Interviewer: How does the starting minibinder sit on its target, molybdopterin adenylyltransferase?

The target sequence is: MIQNDRELPPAADRRTTDADGHDCIDPLGVAIVTVSSSRGDGVEKTPSDPSGDAIASILIEAGHVVTSRRMIPDDYVRIKTTVSDCLDSPDVDLVVTTGGTGVTVDDVTPDAASELFDRELPGFGEAFRWLSWEEVRTRIVSTRATAGIARDVPVFVLPGSENAVGLATAEIIAEEAPHLAGLATSHEVE

The starting design is: MEKLSPKRARNPEAFGRYLYRKALLENGVDPEEAERIVDAVHSAARARGYYITGRDMLRILAQ

Computed backbone of the complex, before any changes:
């Protein structure tokens, strides 16, 4: 699984200003949570996480530090507790989940994660579906990708598809997450 | 393919770089060589005034 061993600077050194004068956190400490059912292939014991790898690769190239990667089953309680644990870590400024966003009874990630949201970010879901229209057209109706702010940390909930998470991470999350993290923690500066 | 713009995206090449690197590694290219090839392809596009985005790379790798 792709992760970097680059050091995350202390939190005080990561609050900065972007080219437009907006407060940001950069670099971000990133936690990635992959939600996946066990595969029934049975031959390989080595975990494979191409969607998590795409997210990690893109954010590392943007200069961020992937401080945590977890792979968990499609279980409501596990998703909620895992995301909550990430939010409690002082080296996590951004949480990205992948998987479990469809419409079946096992697709519970948006439901579990959104219970942690203090504020929902419906603009992300709108932007994601607009971006995805070019790739999958009306199939966007059945995706429940979402985002919110939980305990002053932006949380993005993505589908399980490598292509979908790669496009969303590169086109939306890498662009907006430093500023969102800065906004979400702005009350901590006088 | 996307024209260069100072305000479009911070790293419009990042997903495309990931996809191409992954394809090279899956075909047995060693990691340092794969990175050099990926860098060369994207640098050539920038020299011609455009980015190869992740969407572009998906289409290229499909055929």
């Amino acid at each position: 699984m792709i992760q970097n061993d680059r050091e995350l600077p202390p939190a005080a050194d990561r609050r900065t200003t972007d080219a437009d004068g907006h407060d940001c956190i950069d670099p971000l400490g990133v936690a990635i949570v992959t939600v996946s059912s066990s595969r029934g292939d049975g031959v390989e014991k080595t975990p494979s996480d191409p969607s998590g790898d795409a997210i990690a690769s893109i954010l590392i190239e943007a200069g961020h530090v992937v401080t945590s990667r977890r792979m968990i089953p499609d279980d409501y309680v596990r998703i909620k507790t895992t995301v909550s644990d990430c939010l409690d870590s002082p080296d996590v400024d951004l949480v990205v989940t992948t998987g479990g966003t469809g419409v079946t009874v096992d697709d519970v990630t948006p439901d579990a994660a959104s219970e942690l949201f203090d504020r929902e970010l419906p603009g992300f879901g709108e932007a994601f579906r607009w971006l995805s229209w070019e790739e999958v057209r009306t199939r966007i109706v059945s995706t429940r990708a979402t985002a919110g702010i939980a305990r002053d940390v932006p949380v993005f909930v993505l589908p399980g598809s490598e292509n979908a998470v790669g496009l969303a991470t590169a086109e939306i999350i890498a662009e907006e997450a430093p500023h969102l993290a800065g906004l979400a923690t702005s009350h901590e500066v006088e | 393919m996307e024209k260069l713009s100072p305000k479009r995206a911070r790293n419009p090449e990042a997903f495309g770089r990931y996809l191409y690197r992954k394809a090279l590694l899956e075909n047995g290219v060693d990691p340092e060589e794969a990175e050099r090839i990926v860098d060369a392809v994207h640098s050539a596009a920038r020299a011609r005034g455009y980015y190869i985005t992740g969407r572009d790379m998906l289409r290229i790798l499909a055929q």

Designer: Every structure and outcome here is predicted rather than measured. The binder uses its first and third helices. On the first, Ala14 touches the target's Ile58, while Phe15 lies against Ile58, Asn163, Gly166 and Leu167. Binder Tyr18 rests on the target's Asp53, Ala54, Ser57 and Glu162, hydrogen bonding to Glu162 and the Pro50 backbone. Salt bridges run from binder to target: Arg10 to Asp26, Arg17 and Arg21 to Glu61, and Lys22 to Glu162.

On the third helix, Arg55 lies along the target's Glu134 and Glu135, pairing with the latter and hydrogen bonding to the Leu131 backbone. Binder Leu58 touches target Asn163 and Leu167. The second helix brings Glu35 near the target's similarly charged Glu61.

Interviewer: What happens with methionine in place of the binder's Leu58?

Designer: It is predicted to boost binding. Methionine keeps leucine's contacts with target Asn163 and Leu167, and binder Arg55 now touches Leu167 too. The flexible, unbranched chain may fit this surface more comfortably. This mutant becomes the working design, the basis for subsequent substitutions and comparisons.

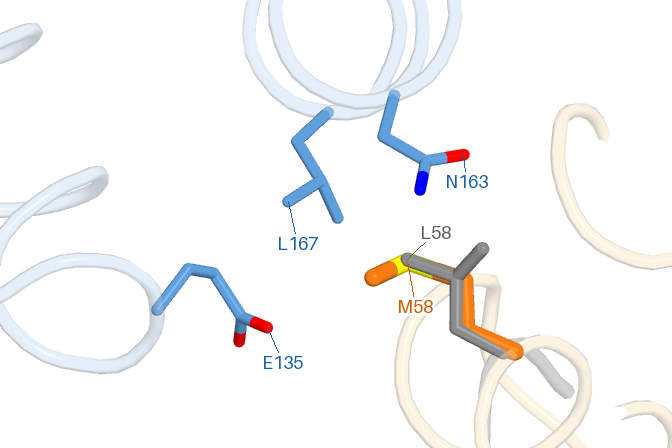
Methionine (orange) in place of Leu58 (gray), with target Glu135, Asn163 and Leu167 in blue. Here and below, any dashes link polar atoms that lie close in one sampled model; the text counts only contacts that most of the models share.

Interviewer: And asparagine in place of Tyr18?

Designer: Predicted affinity decreases sharply. Tyrosine spans the target surface from Pro50 to Glu162, whereas this mutant has no reliable placement. Asparagine can hydrogen bond, but probably lacks the reach and broad face needed here. Tyr18 stays.

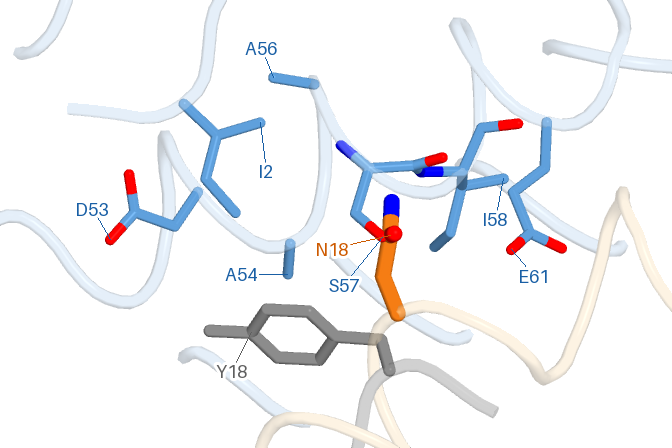
Asparagine in place of Tyr18, overlaid on the earlier design's pose, with target residues including Asp53, Ala54 and Ser57.

Interviewer: What about glutamate in place of Arg55?

Designer: That is predicted to be severely damaging. Arginine pairs with target Glu135, and with glutamate the binder's position becomes uncertain. A negative charge beside the target's Glu134 and Glu135 would plausibly turn attraction into repulsion.

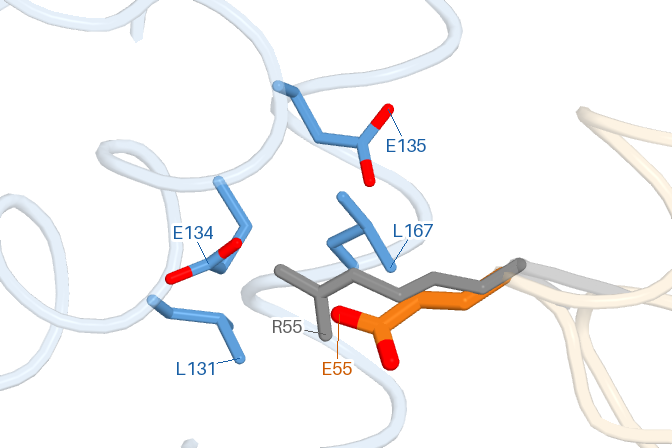
Glutamate in place of Arg55, with target Leu131, Glu134, Glu135 and Leu167.

Interviewer: How does tyrosine in place of Phe15 fare?

Designer: The mutant is expected to be a much weaker binder. The ring keeps its neighbours and adds hydrogen bonds to target Glu162 and Asn163. However, binder Tyr18 loses its bond to the target's Pro50 backbone and its packing against Glu162, and binder Arg10 loses its bridge to Asp26. Accommodating the hydroxyl may cost more than the new bonds repay.

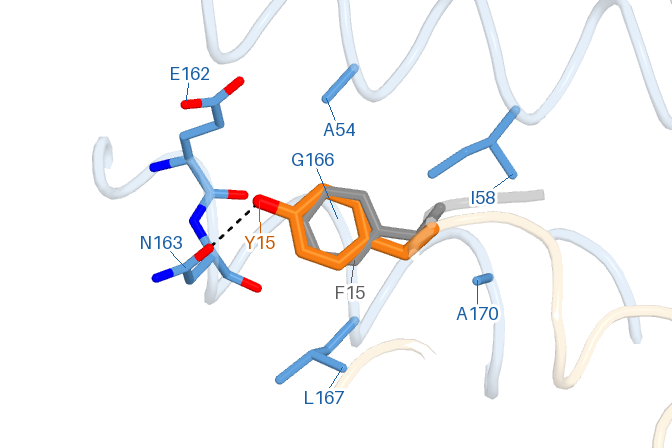
Tyrosine in place of Phe15, near target Ile58, Glu162, Asn163 and Leu167.

Interviewer: What does leucine in place of Arg55 do?

Designer: It is predicted to diminish binding. Leucine still touches target Leu167, but gives up the Glu135 salt bridge, the Leu131 backbone bond and the packing along the glutamates. Hydrocarbon alone seems a poor replacement for arginine's charged tip.

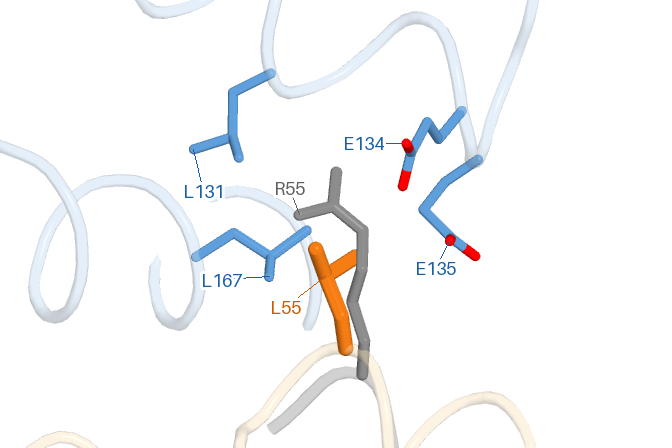
Leucine in place of Arg55, beside target Leu131, Glu134, Glu135 and Leu167.

Interviewer: And proline in place of Phe15?

Designer: Predicted affinity decreases greatly, and no dependable bound arrangement emerges. Proline removes the ring that lies against target Ile58 and Leu167. It also lacks the backbone hydrogen used in helical bonding, so it may distort the first helix.

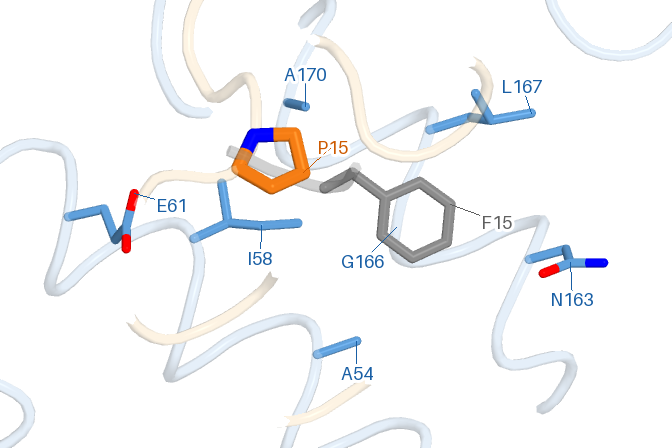
Proline in place of Phe15, overlaid on the earlier design's pose, near target Ile58, Asn163, Gly166 and Leu167.

Interviewer: What comes of alanine in place of Gly16?

Designer: This substitution is predicted to be advantageous. Neither residue makes lasting contact with the target, so the interface does not explain it. Alanine favors helices more than glycine does and may steady the segment carrying binder Phe15 and Tyr18. Ala16 joins Met58 in the working design.

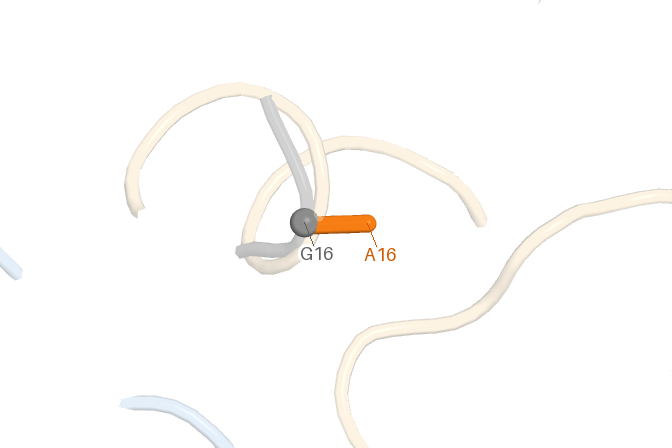
Alanine in place of Gly16, with no target residue close enough to draw.

Interviewer: How about leucine in place of Phe15?

Designer: It is predicted to diminish binding severely. The mutant cannot be placed with confidence, although leucine is also hydrophobic. The patch around target Ile58, Gly166 and Leu167 may need the size and flatness of phenylalanine's ring.

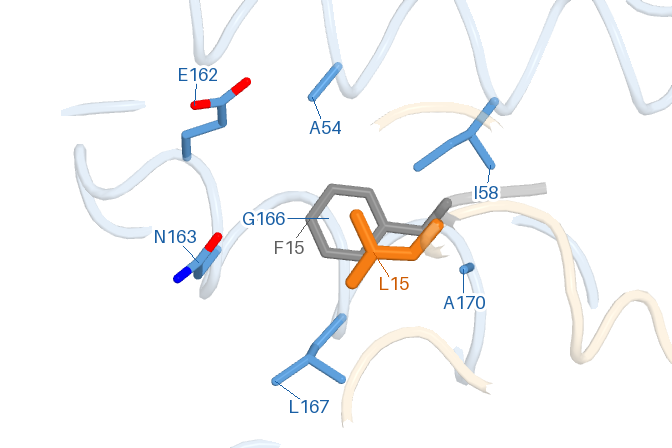
Leucine in place of Phe15, near target Ile58, Asn163, Gly166 and Leu167.

Interviewer: And serine in place of Phe15?

Designer: A far weaker binder is expected, again with an uncertain position on the target. Small, polar serine would presumably leave target Ile58 and Leu167 without the cover the ring provides. The working design keeps Phe15.

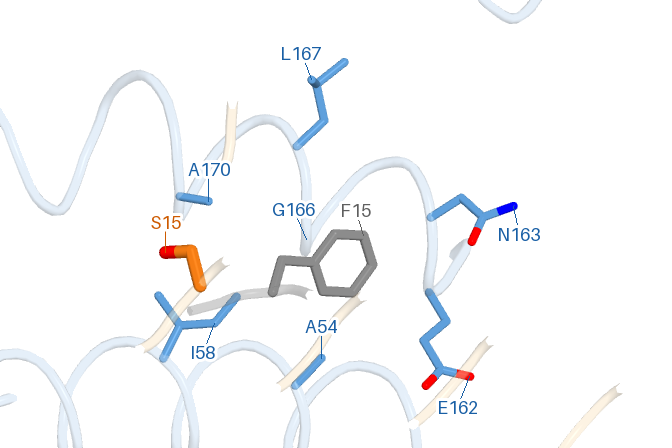
Serine in place of Phe15, with target Ile58, Asn163, Gly166 and Leu167.

Interviewer: What is the effect of leucine in place of Tyr20?

Designer: It is predicted to be tolerated, with binding about unchanged. Neither side chain consistently reaches the target, which may be why the exchange matters so little. With no clear gain, Tyr20 stays.

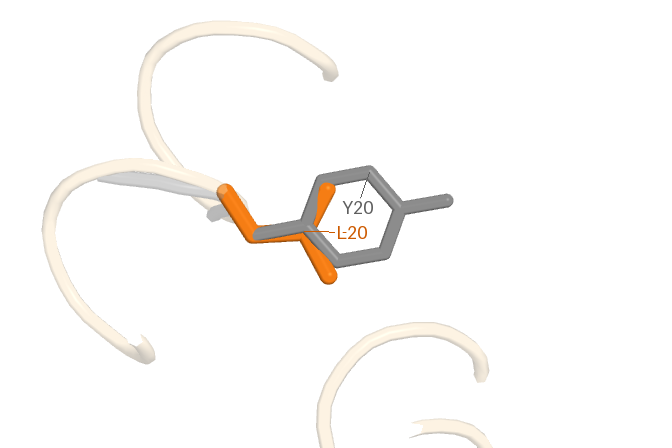
Leucine in place of Tyr20, with no target residue near enough to show.

Interviewer: What about isoleucine in place of Arg55?

Designer: Predicted affinity decreases steeply. Isoleucine touches target Glu134 and Leu167, but cannot reproduce the Glu135 salt bridge or the Leu131 backbone bond. As with leucine, losing those polar interactions is a likely cause, and isoleucine's branching near the backbone may also suit the helix poorly.

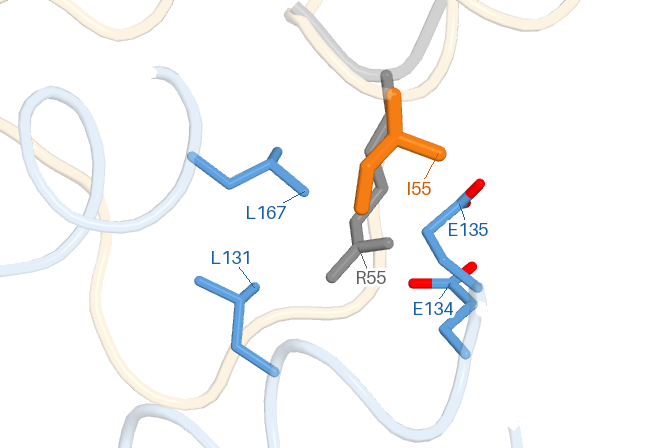
Isoleucine in place of Arg55, with target Leu131, Glu134, Glu135 and Leu167.

Interviewer: And tyrosine in place of Lys22?

Designer: That is predicted to be highly damaging. Lysine forms a salt bridge with target Glu162, while the mutant yields no trustworthy docking arrangement. The missing charge, the bulky ring or both could be responsible.

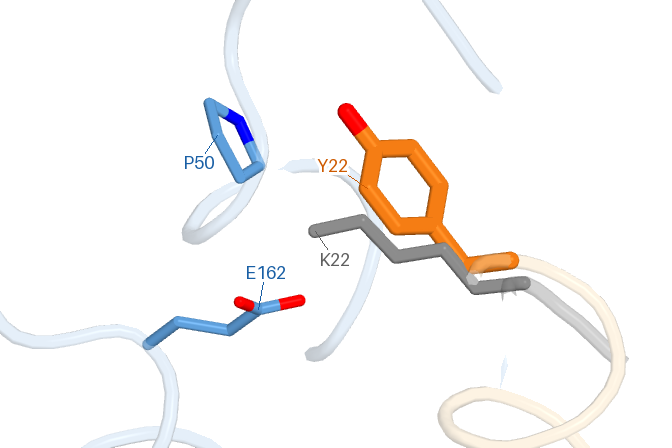
Tyrosine in place of Lys22, with target Pro50 and Glu162.

Interviewer: How does arginine in place of Met58 fare?

Designer: The mutant is expected to be a much weaker binder. In the working design, methionine rests against target Glu135, Asn163 and Leu167. Arginine gains a salt bridge to Glu135 and a hydrogen bond to Asn163, but leaves Leu167, and binder Arg59 loses its own bridge to Glu135. It seems to take over a neighbour's partner while sacrificing hydrophobic contact. Met58 stays.

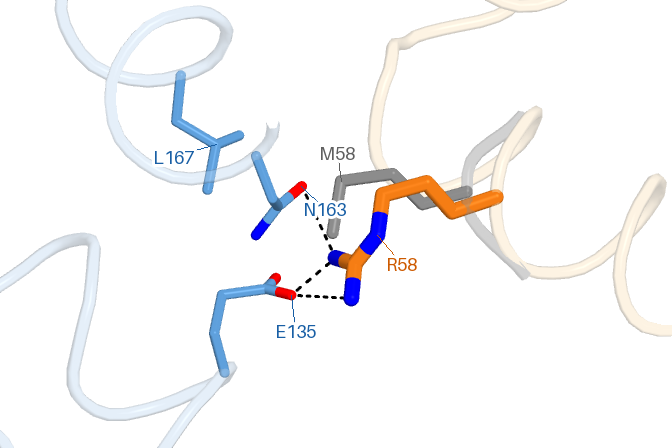
Arginine in place of Met58, beside target Glu135, Asn163 and Leu167.

Interviewer: What happens with methionine in place of Arg17?

Designer: It is predicted to diminish binding greatly. The salt bridge to target Glu61 disappears, and methionine finds no stable partner. Binder Ala14 now touches Glu61, but that apparently cannot replace the charge pairing.

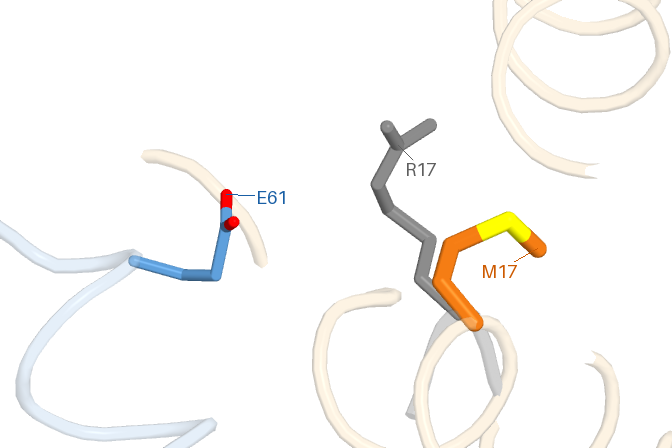
Methionine in place of Arg17, with target Glu61.

Interviewer: And alanine in place of Pro12?

Designer: Predicted affinity increases greatly. Neither residue holds a contact with the target, but others nearby gain them: binder Lys7 forms a salt bridge with target Asp26, and binder Asn11 touches target Ala174 and hydrogen bonds to Glu175. Removing proline's constraint may let the start of the first helix settle more favorably against the target. Ala12 enters the working design alongside Ala16 and Met58.

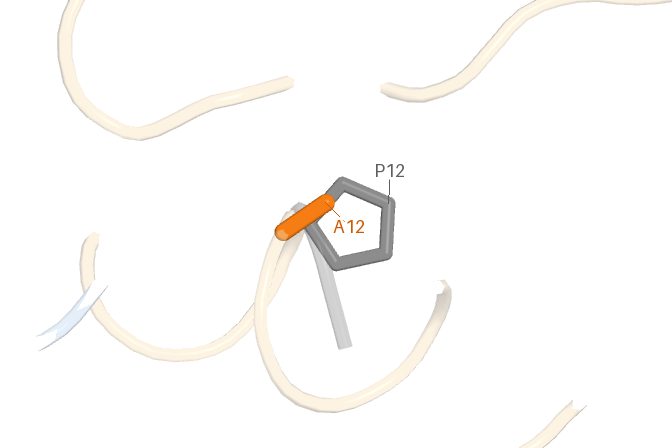
Alanine in place of Pro12, with no target residue within drawing range.

Interviewer: On this working design, what does tyrosine in place of Phe15 do?

Designer: It is predicted to be damaging here too. The ring keeps its packing and adds hydrogen bonds to target Asn163 and the Glu162 backbone. Nothing is lost elsewhere this time, so contacts alone do not explain the result. The cost of stripping water from the hydroxyl could account for both tyrosine mutants.

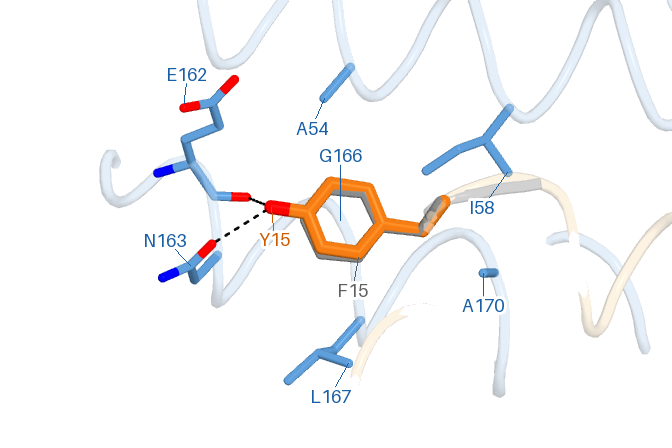
Tyrosine in place of Phe15, with target Ile58, Glu162, Asn163 and Leu167.

Interviewer: What about glutamine in place of Tyr18?

Designer: A far weaker binder is expected. Tyrosine's broad footprint shrinks to target Ala54, which glutamine touches and whose backbone it hydrogen bonds to. Binder Arg10 gains contact with target Glu61, but other interactions go, including the bond from binder Arg21 to target Ser57. Together with the asparagine mutant, this suggests that an amide cannot stand in for the ring and its hydroxyl.

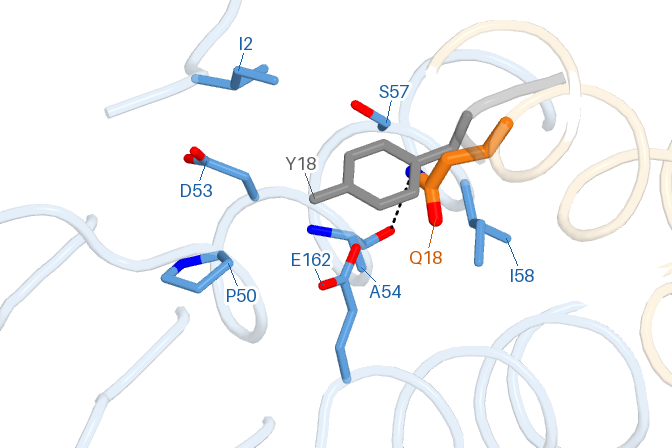
Glutamine in place of Tyr18, near target Pro50, Asp53, Ala54, Ser57 and Glu162.

Interviewer: And alanine in place of Lys22?

Designer: Predicted affinity decreases sharply. Alanine makes no persistent target contact, so the bridge to target Glu162 is gone, and binder Arg21 also loses its bond to target Ser57. Since both small and bulky neutral replacements fare badly, lysine's charge is probably what matters. Lys22 stays.

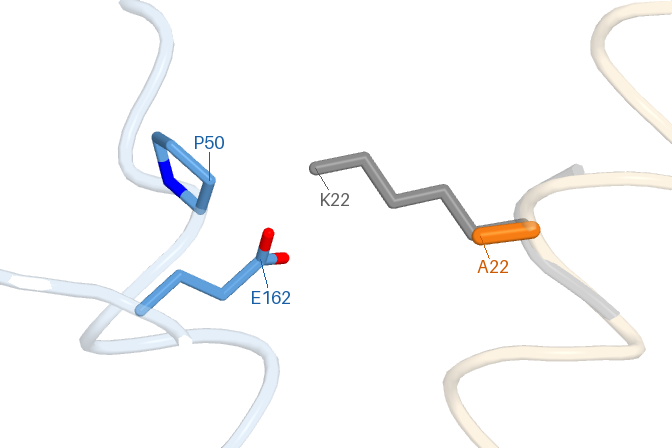
Alanine in place of Lys22, with target Pro50 and Glu162.

Interviewer: Which design comes out best overall?

Designer: The one with alanine in place of Pro12, alanine in place of Gly16 and methionine in place of Leu58. It is expected to be a much stronger binder than the starting design, and its interface is predicted with confidence.

Its sequence is: MEKLSPKRARNAEAFARYLYRKALLENGVDPEEAERIVDAVHSAARARGYYITGRDMMRILAQ

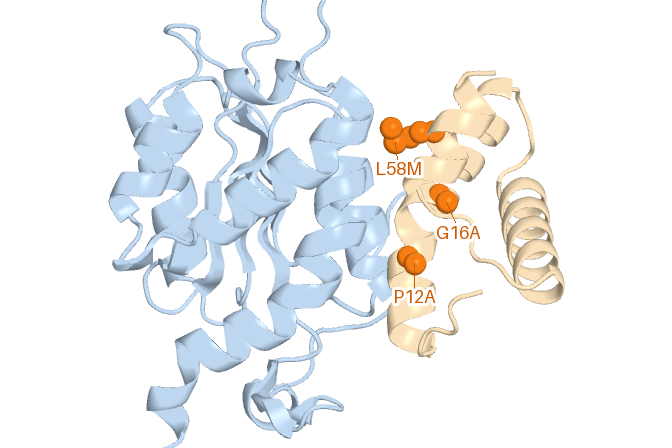
The whole final complex, with the target in pale blue, the binder in pale orange and the changed side chains, Ala12, Ala16 and Met58, as orange spheres.

Interviewer: What does this target want from a binder?

Designer: The predictions favor an aromatic centre flanked by positive charges. Binder position 15 calls for phenylalanine against target Ile58, Asn163, Gly166 and Leu167. Position 18 suits tyrosine, which lies across target Asp53, Ala54 and Ser57 while bonding to Pro50 and Glu162. Around them, binder Arg17, Lys22 and Arg55 pair with target Glu61, Glu162 and Glu135, respectively. At binder position 58, flexible, nonpolar methionine is favored against target Leu167. Alanine is preferred at binder positions 12 and 16, probably because it supports the helix that presents the contacting side chains.

The predictions argue against removing either ring, adding a hydroxyl to Phe15, neutralizing those positive charges or reversing the one at position 55, and putting arginine at position 58. An added hydrogen bond or salt bridge can accompany weaker predicted binding, so the favored design preserves the aromatic packing and charge pairs and backs them with helix-friendly residues.